Mutating a minibinder against a class A beta-lactamase domain

The target was a beta-lactamase class A catalytic domain-containing protein from Micrococcaceae.

Target sequence: MQRILAENSGYRIGVALADTRDGEQRSYGDGSEFVAASTAKIITAAAYYHLVETGEKSLDVPLGSFDAAFQVKSMVNASSNDAWLLLMQDIGYPKLIEYAASIGISYDPEQNLLTPAEMTDLLKQLSTGKLLNAEHTEELLGYMQQTNNERLIPAAVGPDITVRHKYGELEGYVHDAALLSSGERSYALTIYSWGEDGESEERLAMIHGLTEVVTRALLEK

Starting binder sequence: SNEERVRQVLGDEGFRRFLQIFQREISVPLDDLTEEELKSVIRDFARKRPDDPIARMLYLFFLNR

Folding the sequences together gives this model.
């Protein structure tokens, strides 16, 4: 871990890692706030499902040209900004802020800032059923597979590792946040990074290298 | 259209403010911009106005991936 961070010191890099089963979380590099890009779409998805579960919202109502269920899928799996806008407007910024706070995350939709640790904790809570009922949890996790960008964390793991992830990119920010599992082992891994080169070969190699260190140490036994 | 997309992000009041600035700086109608030209205009608009909520919303929803 530290070797790869030192070799890539031209980037701003933050890594958070947690075993989803035991509550321990580790952080490496820069633990401060990053512009989250599309990784924050998971907060919006979880918030909408939560409001469905309280009876305040429905997946079957129209939202734009499609129903809300379609918009959630499009926002998560295809990283649609149009869907994200519609969902955020329907939820409203006050309720979205309140929801994030209720799960331990300080999130302002206008700033769109998250720490790697907050993103990792979000994934951990989601994966362990602490956020949503079983049906909605499985559905949201399903949208996090075979996404519109599989070049980051998913490209660096072996075929026996299940990946559920949300990537994000905005100008120099290139992010991936993933749940990684093999057998009964399950981890949440967030890699946030910023640099002037965007999604370059060097950036991809850095993200792949960090991912491979984690999977070799924790999942290949 | 580009106008409809920008208005949806900003609302009517935000769109009018954006359009006033856009019209002073760009001679081409907003709807005549290509996707890449629109993104370039939004990037420049946000670079000049880092603390403006309108600029942040456009930057997020048009350039985010």
């Amino acid at each position: 871990m530290q070797r790869i961070l030192a070799e890539n010191s031209g980037y701003r890099i933050g890594v958070a890692l947690a075993d989803t089963r035991d509550g321990e979380q580790r952080s490496y590099g820069d633990g401060s706030e990053f512009v989250a890009a599309s990784t924050a779409k998971i907060i919006t998805a979880a918030a909408y499902y939560h409001l469905v579960e309280t009876g305040e919202k429905s997946l079957d109502v129209p939202l734009g040209s499609f129903d809300a269920a379609f918009q959630v899928k499009s926002m998560v799996n295809a990283s649609s900004n149009d869907a994200w806008l519609l969902l955020m407007q329907d939820i409203g910024y006050p309720k979205l802020i309140e929801y994030a706070a209720s799960i331990g995350i300080s999130y302002d939709p206008e700033q769109n800032l998250l720490t790697p640790a907050e993103m990792t904790d979000l994934l951990k809570q989601l994966s362990t059923g602490k956020l949503l009922n079983a049906e909605h949890t499985e559905e949201l996790l399903g949208y996090m597979q075979q996404t519109n960008n599989e070049r980051l964390i998913p490209a660096a793991v072996g075929p026996d590792i299940t990946v559920r992830h949300k990537y994000g990119e905005l100008e120099g920010y290139v992010h991936d946040a993933a749940l990684l599992s093999s057998g009964e082992r399950s981890y949440a891994l967030t890699i946030y990074s910023w640099g002037e080169d965007g999604e370059s070969e060097e950036r991809l190699a850095m993200i792949h290298g960090l991912t491979e260190v984690v999977t070799r140490a924790l999942l290949e036994k | 259209s580009n106008e409809e997309r920008v208005r949806q992000v900003l609302g009517d009041e935000g769109f009018r403010r954006f359009l006033q600035i856009f019209q002073r700086e760009i001679s081409v109608p907003l709807d005549d911009l290509t996707e890449e030209e629109l993104k370039s205009v939004i990037r420049d608009f946000a670079r000049k106005r880092p603390d403006d909520p309108i600029a942040r919303m456009l930057y997020l929803f048009f350039l985010n991936r």

All structures and outcomes here were predicted by a model rather than measured, and real binding may differ.

Step 1 introduced Q8H+Y59V, which ranked about level with the starting design and was not kept. In the binder's first helix, His8 lay against target Leu85 and made a backbone hydrogen bond to Gln89, just as Gln8 had. In the fourth helix, Val59 still touched target Leu170 but fell short of Glu171, which Tyr59 had reached. A large ring at position 59 therefore seemed dispensable.

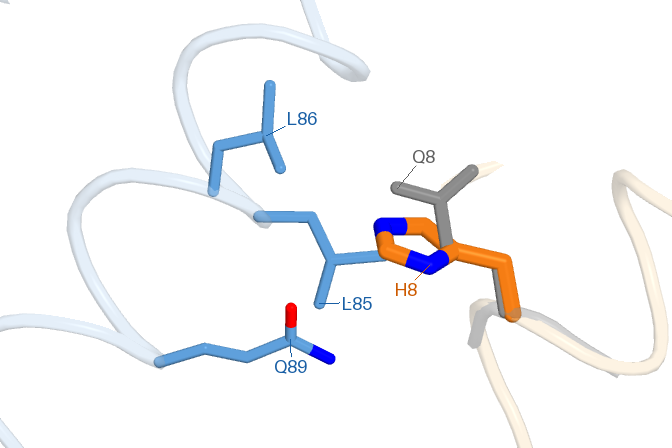
Q8H near target Leu85, Leu86 and Gln89, with the old side chain in gray, the new one in orange and target residues in blue. The close-ups each come from a single predicted structure, whose polar contacts are dashed; some don't hold up in repeat predictions, and the text doesn't count them.

Step 2 tried R65Y, which scored below the starting design. Arg65, the binder's C-terminal residue, had hydrogen-bonded through its backbone to target Ser38 and Glu169, while resting against Glu169 and forming a salt bridge with it. The uncharged tyrosine preserved all of this except the salt bridge, suggesting that the charge pair mattered. Binder Phe61 also lost touch with target Met88.

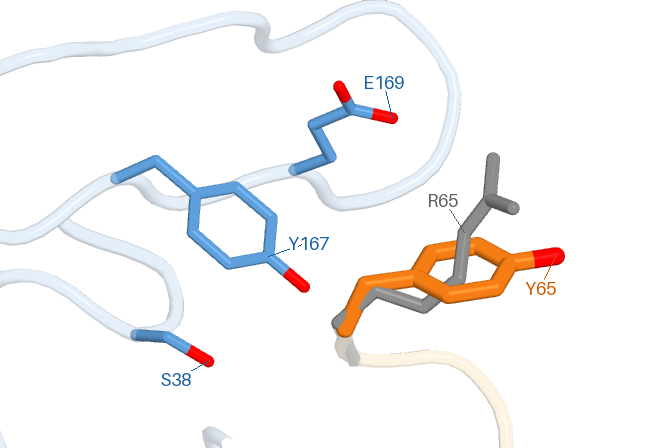
R65Y beside target Ser38, Tyr167 and Glu169.

In step 3, L60F+R65W underperformed the starting design in silico by a wide margin. Leu60, in the fourth helix, had nestled against target Trp84 and Asn112, and Arg65 had paired with target Glu169. Neither new ring could be placed reliably. Crowding at position 60 and the missing charge at 65 were both plausible causes, but their effects could not be separated.

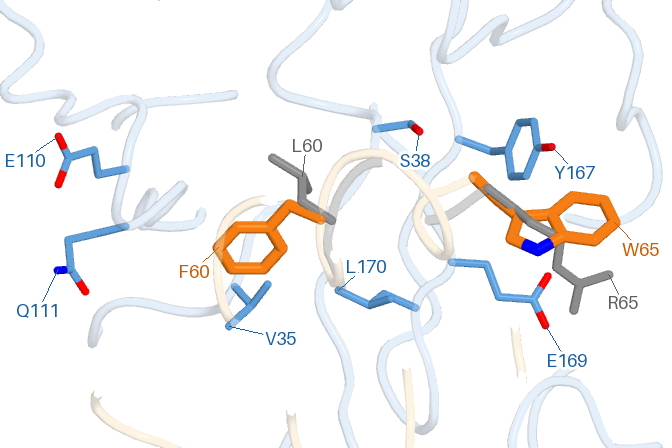
L60F+R65W with target Val35, Ser38, Glu110, Gln111, Tyr167, Glu169 and Leu170.

Step 4 made R65F alone, giving a poorer predicted binder than the starting design. The position of Phe65 was uncertain, so its contacts could not be read. Like tyrosine and tryptophan, however, phenylalanine had no positive charge to offer target Glu169, which may explain why every aromatic variant at this position fell behind.

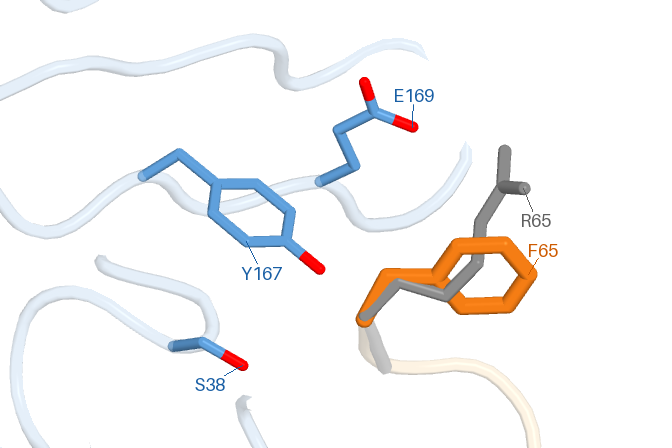
R65F near target Ser38, Tyr167 and Glu169.

Step 5 combined P53R+N64S, and computed binding went up, making this the running best. Pro53, in the fourth helix, had only grazed target Glu110, whereas Arg53 leaned on it and formed a salt bridge. In the binder's tail, Ser64 gave up the contact of Asn64 with target Ala37 and its side-chain hydrogen bonds to target Ser38 and Asn81, retaining a backbone bond to Asn81. Binder Arg65 also came close to the similarly charged target Arg151. The new salt bridge may have outweighed these apparent costs, although neither mutation was tested alone.

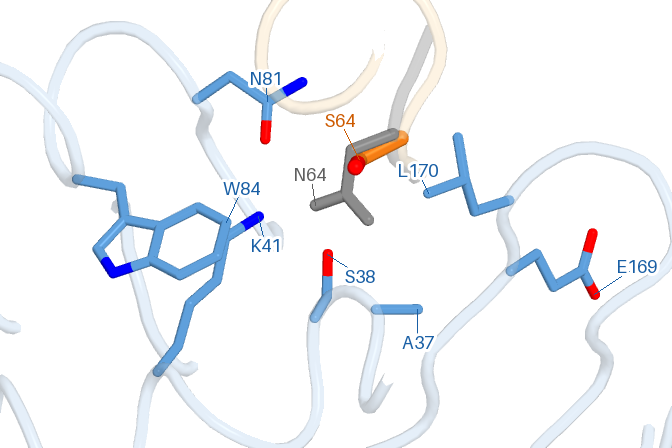
N64S among target residues including Ala37, Ser38 and Asn81.

In step 6, R56S ranked far worse than the running best. Arg56, in the fourth helix, had formed a salt bridge with target Glu110 in the starting design, but by now only brushed Glu110 and Gln111. Ser56 had no dependable placement. Such light contacts did not explain so large a drop, though the length or charge of arginine may have helped beside this acidic patch.

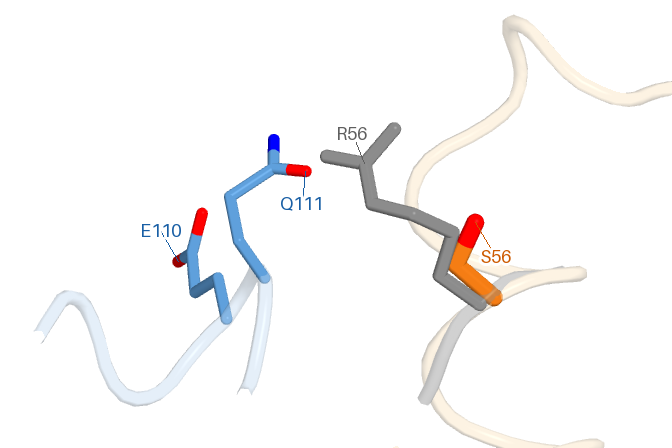
R56S, overlaid on the earlier design's pose, near target Glu110 and Gln111.

Step 7 brought Y59Q+L60M, which outperformed the running best in silico, and both mutations were carried forward. Gln59 stayed against target Leu170 and let go of Glu171. Met60 kept the contacts of leucine with target Trp84 and Asn112 and added Met88, perhaps because an unbranched, flexible side chain fitted this surface more easily.

The neighbors shifted too. Binder Arg56 settled against target Val35 and hydrogen-bonded to the backbone of Gln111, binder Arg65 was no longer near target Arg151, and binder Phe61 lost its backbone bond to target Asn81. The gain could not be assigned to either mutation alone.

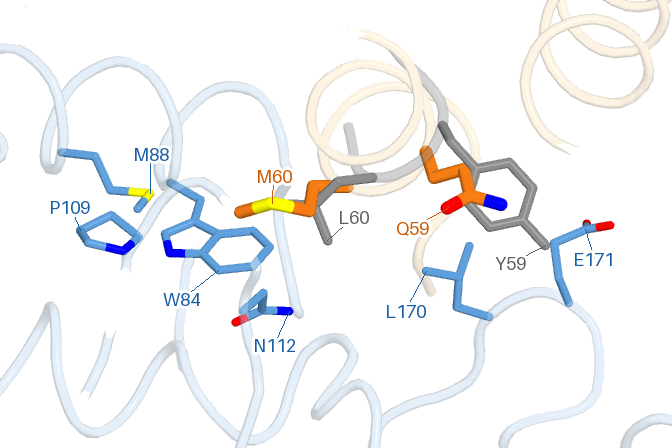
Y59Q+L60M with target Trp84, Met88, Pro109, Asn112, Leu170 and Glu171.

With M60Y+R65K in step 8, computed binding went down. Tyr60 left target Trp84 and Met88, lying instead against Gln111, Asn112 and Leu170. It hydrogen-bonded to the Gln111 backbone, while binder Arg56 switched from that backbone to the one of target Glu110 and lost target Val35. Lys65 kept its backbone bonds but rested on target Tyr167, with no salt bridge to Glu169. Positive charge alone thus did not reproduce the contacts of arginine, though either mutation could have caused the decline.

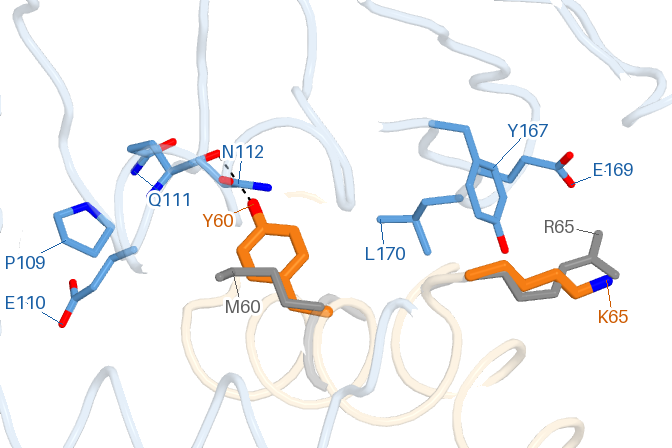
M60Y+R65K among target residues including Gln111, Asn112, Tyr167 and Glu169.

Step 9 tested Q59A+S64N, which scored below the running best. Ala59 still touched target Leu170, and Asn64 recovered its contact with target Ala37 and its hydrogen bonds to target Ser38 and Asn81. Binder Arg47 gained a salt bridge with target Glu171, while binder Arg56 slipped off target Val35. The added polar contacts brought no net benefit, possibly because burying polar groups costs them their bonds to water, or because alanine covered Leu170 less well.

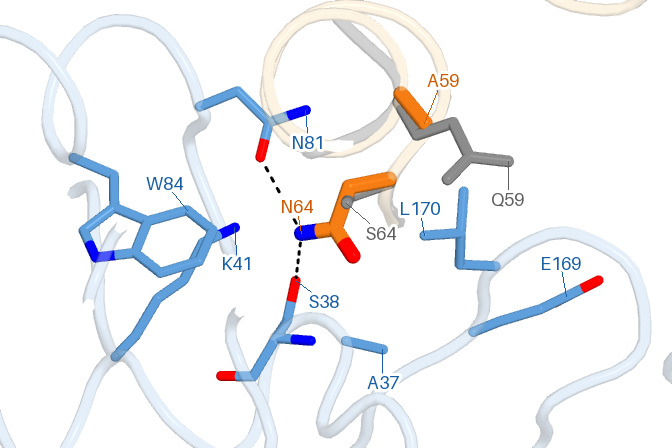
Q59A+S64N near target residues including Ala37, Ser38, Asn81 and Leu170.

In step 10, R53N+L63D produced a much poorer predicted binder than the running best. Arg53 had paired with target Glu110, and Leu63, further along the fourth helix, had rested against target Glu171. The model could not settle on a position for either replacement. Removing a positive charge near one glutamate and adding a negative charge near another probably made a poor match for this acidic surface.

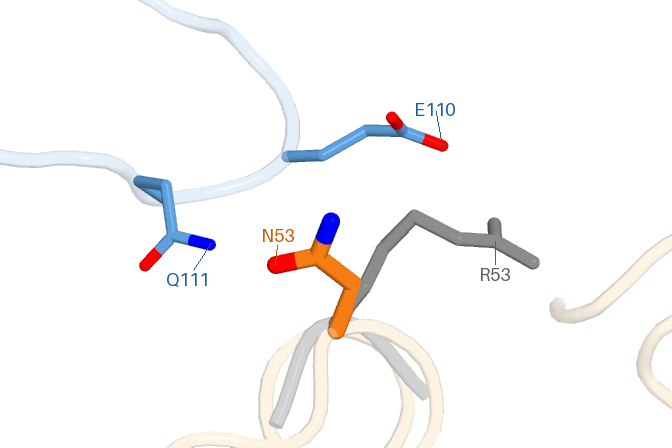
R53N, superimposed on the earlier design's pose, beside target Glu110 and Gln111.

Step 11 introduced F61Y, which ranked better and became the running best. Phe61, in the fourth helix, had sat against Trp84, Leu85 and Met88 on a target helix. Tyr61 held on to Trp84 and Leu85, but neither it nor binder Met60 now reached Met88. The gain belonged to this single mutation, yet the contacts did not explain it, as no new hydrogen bond appeared. The hydroxyl may simply have suited a partly exposed ring.

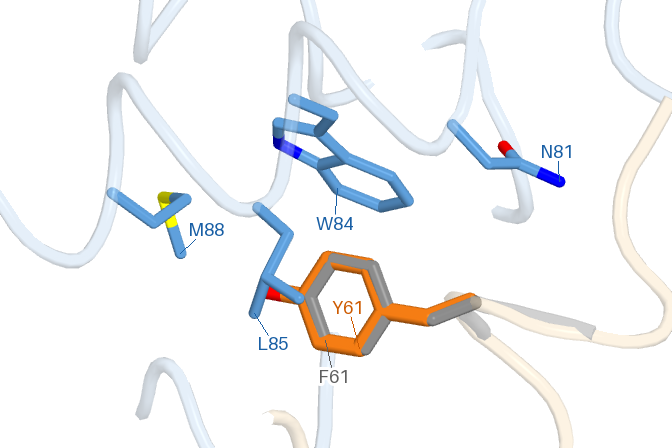
F61Y with target Asn81, Trp84, Leu85 and Met88.

Step 12 made E36D, which left computed binding about unchanged and was not adopted. Position 36, in the binder's third helix, had no lasting contact with the target as either glutamate or aspartate. Shortening such a side chain while keeping its charge presumably changed little that the target could sense.

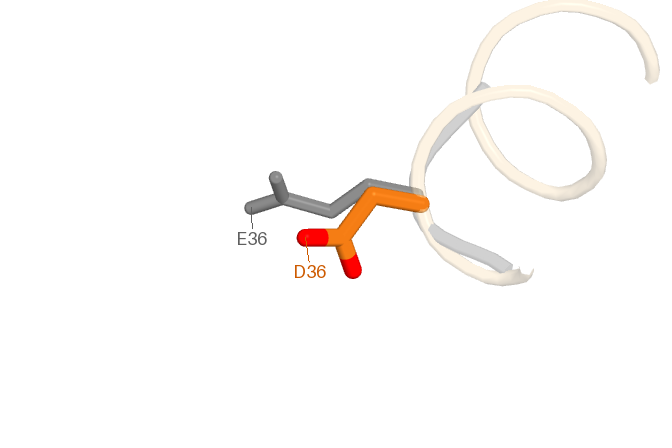
E36D on the binder, with no target residue close enough to be drawn.

In step 13, S64N+R65Q scored far below the running best. Asn64 again rebuilt its hydrogen bonds to target Ser38 and Asn81. Gln65 kept the backbone bonds and still lay against target Glu169, but could not form the salt bridge. Binder Asp51 also lost a backbone hydrogen bond to target Gln111, and binder Arg56 parted from target Val35. The result fitted the idea that the terminal charge pair was worth more than extra hydrogen bonds next door, though Asn64 may itself have been a burden.

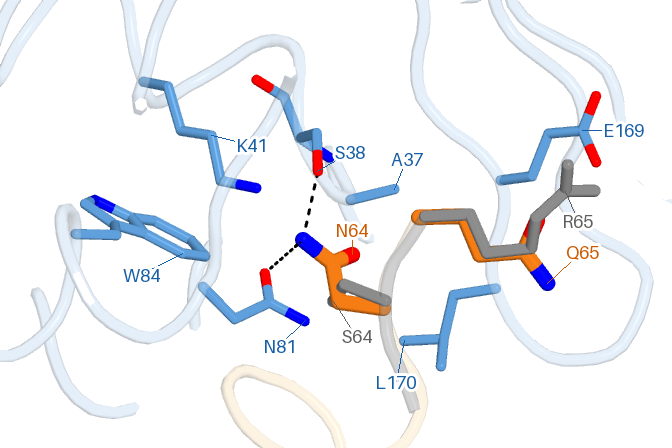
S64N+R65Q among target residues including Ala37, Ser38, Asn81 and Glu169.

Step 14 tried Q59R, and it underperformed the running best in silico. Arg59 kept the contact with target Leu170 and added a salt bridge to Glu171, but Arg43, in the binder's third helix, lost its own bridge to that glutamate. The new arginine apparently just displaced an existing partner. Binder Arg56 and Tyr61 gained hydrogen bonds to target Glu110 and Asn81, respectively, but binder Asp51 lost its bond to target Gln111, and binder Arg65 again approached target Arg151.

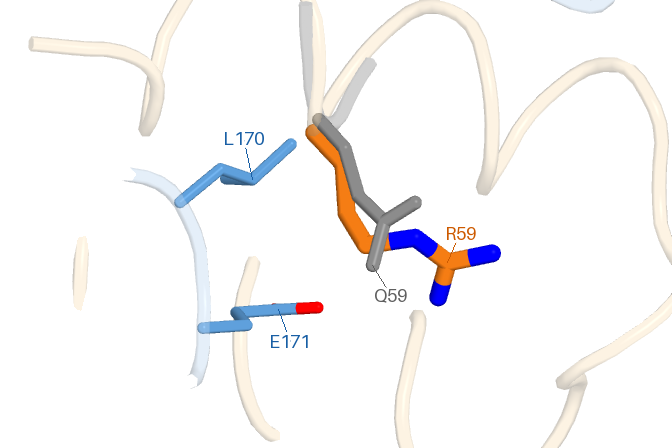
Q59R beside target Leu170 and Glu171.

With R56H+Y61V in step 15, computed binding went down sharply. Arg56 had lain against target Val35 and Gln111 and hydrogen-bonded to both the backbone and side chain of Gln111, whereas the shorter His56 only skimmed Glu110 and Gln111. Val61 made a backbone bond to target Asn81 but no longer covered Trp84 and Leu85. Binder Met60 regained target Met88, and binder Asp51 lost target Gln111. Two separate patches were stripped of contacts at once, so either may have driven the fall.

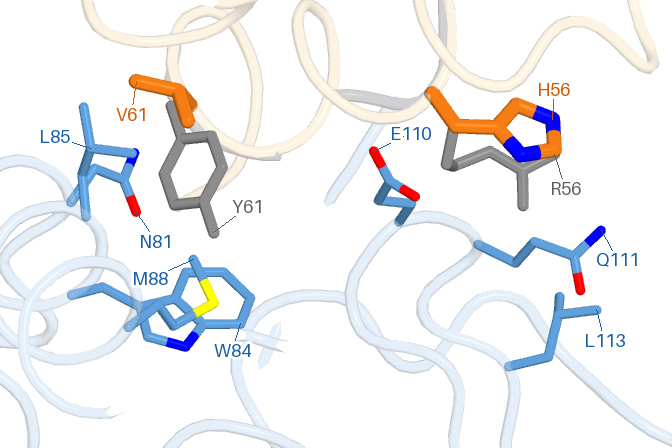
R56H+Y61V near target residues including Trp84, Leu85, Glu110 and Gln111.

Step 16 combined R43Q+R56W, which ranked far worse than the running best. Gln43 replaced the salt bridge to target Glu171 with a hydrogen bond, and Trp56 touched target Val35 but made no bonds to Gln111. Binder Asp51, Met57 and Leu63 lost their respective contacts with target Gln111, Glu110 and Glu171. Bulk seemed a poor substitute for the charge and hydrogen bonding of arginine, although the share of each mutation was unknown.

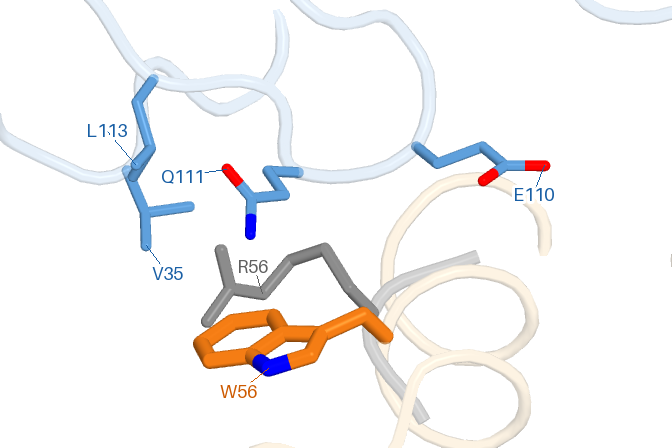
R56W with target Val35, Glu110, Gln111 and Leu113.

The best design overall came from step 11. It carried P53R+Y59Q+L60M+F61Y+N64S, ranked far better than the starting design and had a confidently predicted interface.

Final binder sequence: SNEERVRQVLGDEGFRRFLQIFQREISVPLDDLTEEELKSVIRDFARKRPDDRIARMLQMYFLSR

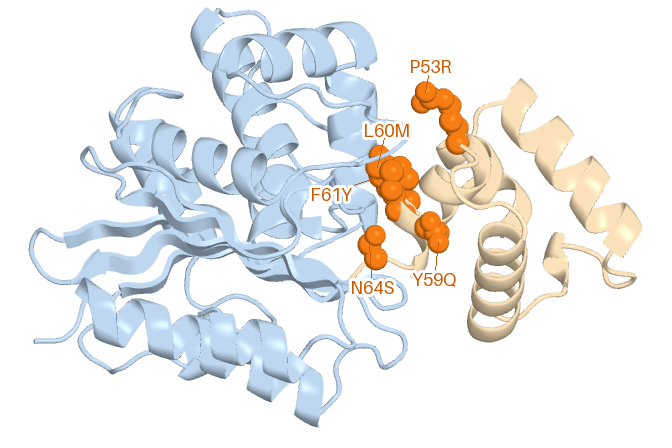
The whole final complex, with the target in pale blue, the binder in pale orange and the side chains that differ from the start as orange spheres.

Taken together, the predictions favored a binder that gave the target's glutamates an arginine partner each: Arg43 for Glu171, Arg53 for Glu110 and Arg65 for Glu169. They also favored binder Arg56, reaching across target Val35 to hydrogen-bond with Gln111. The evidence was firmest at positions 56 and 65, where single substitutions lowered computed binding.

On the target's hydrophobic patch around Trp84 and Leu85, the predictions favored a flexible methionine at binder position 60 and an aromatic ring at 61, with tyrosine ahead of phenylalanine, while binder Gln8 and Val9 also covered Leu85. A neutral Gln59 and a small Ser64 completed the preferred binder, though each arrived with another mutation. The changes to avoid, by these predictions, were removing the interface arginines and adding a competing one at 59. On the weaker evidence of paired mutations, they also included a ring at 60, a small side chain at 61, an acid at 63 and a return to asparagine at 64.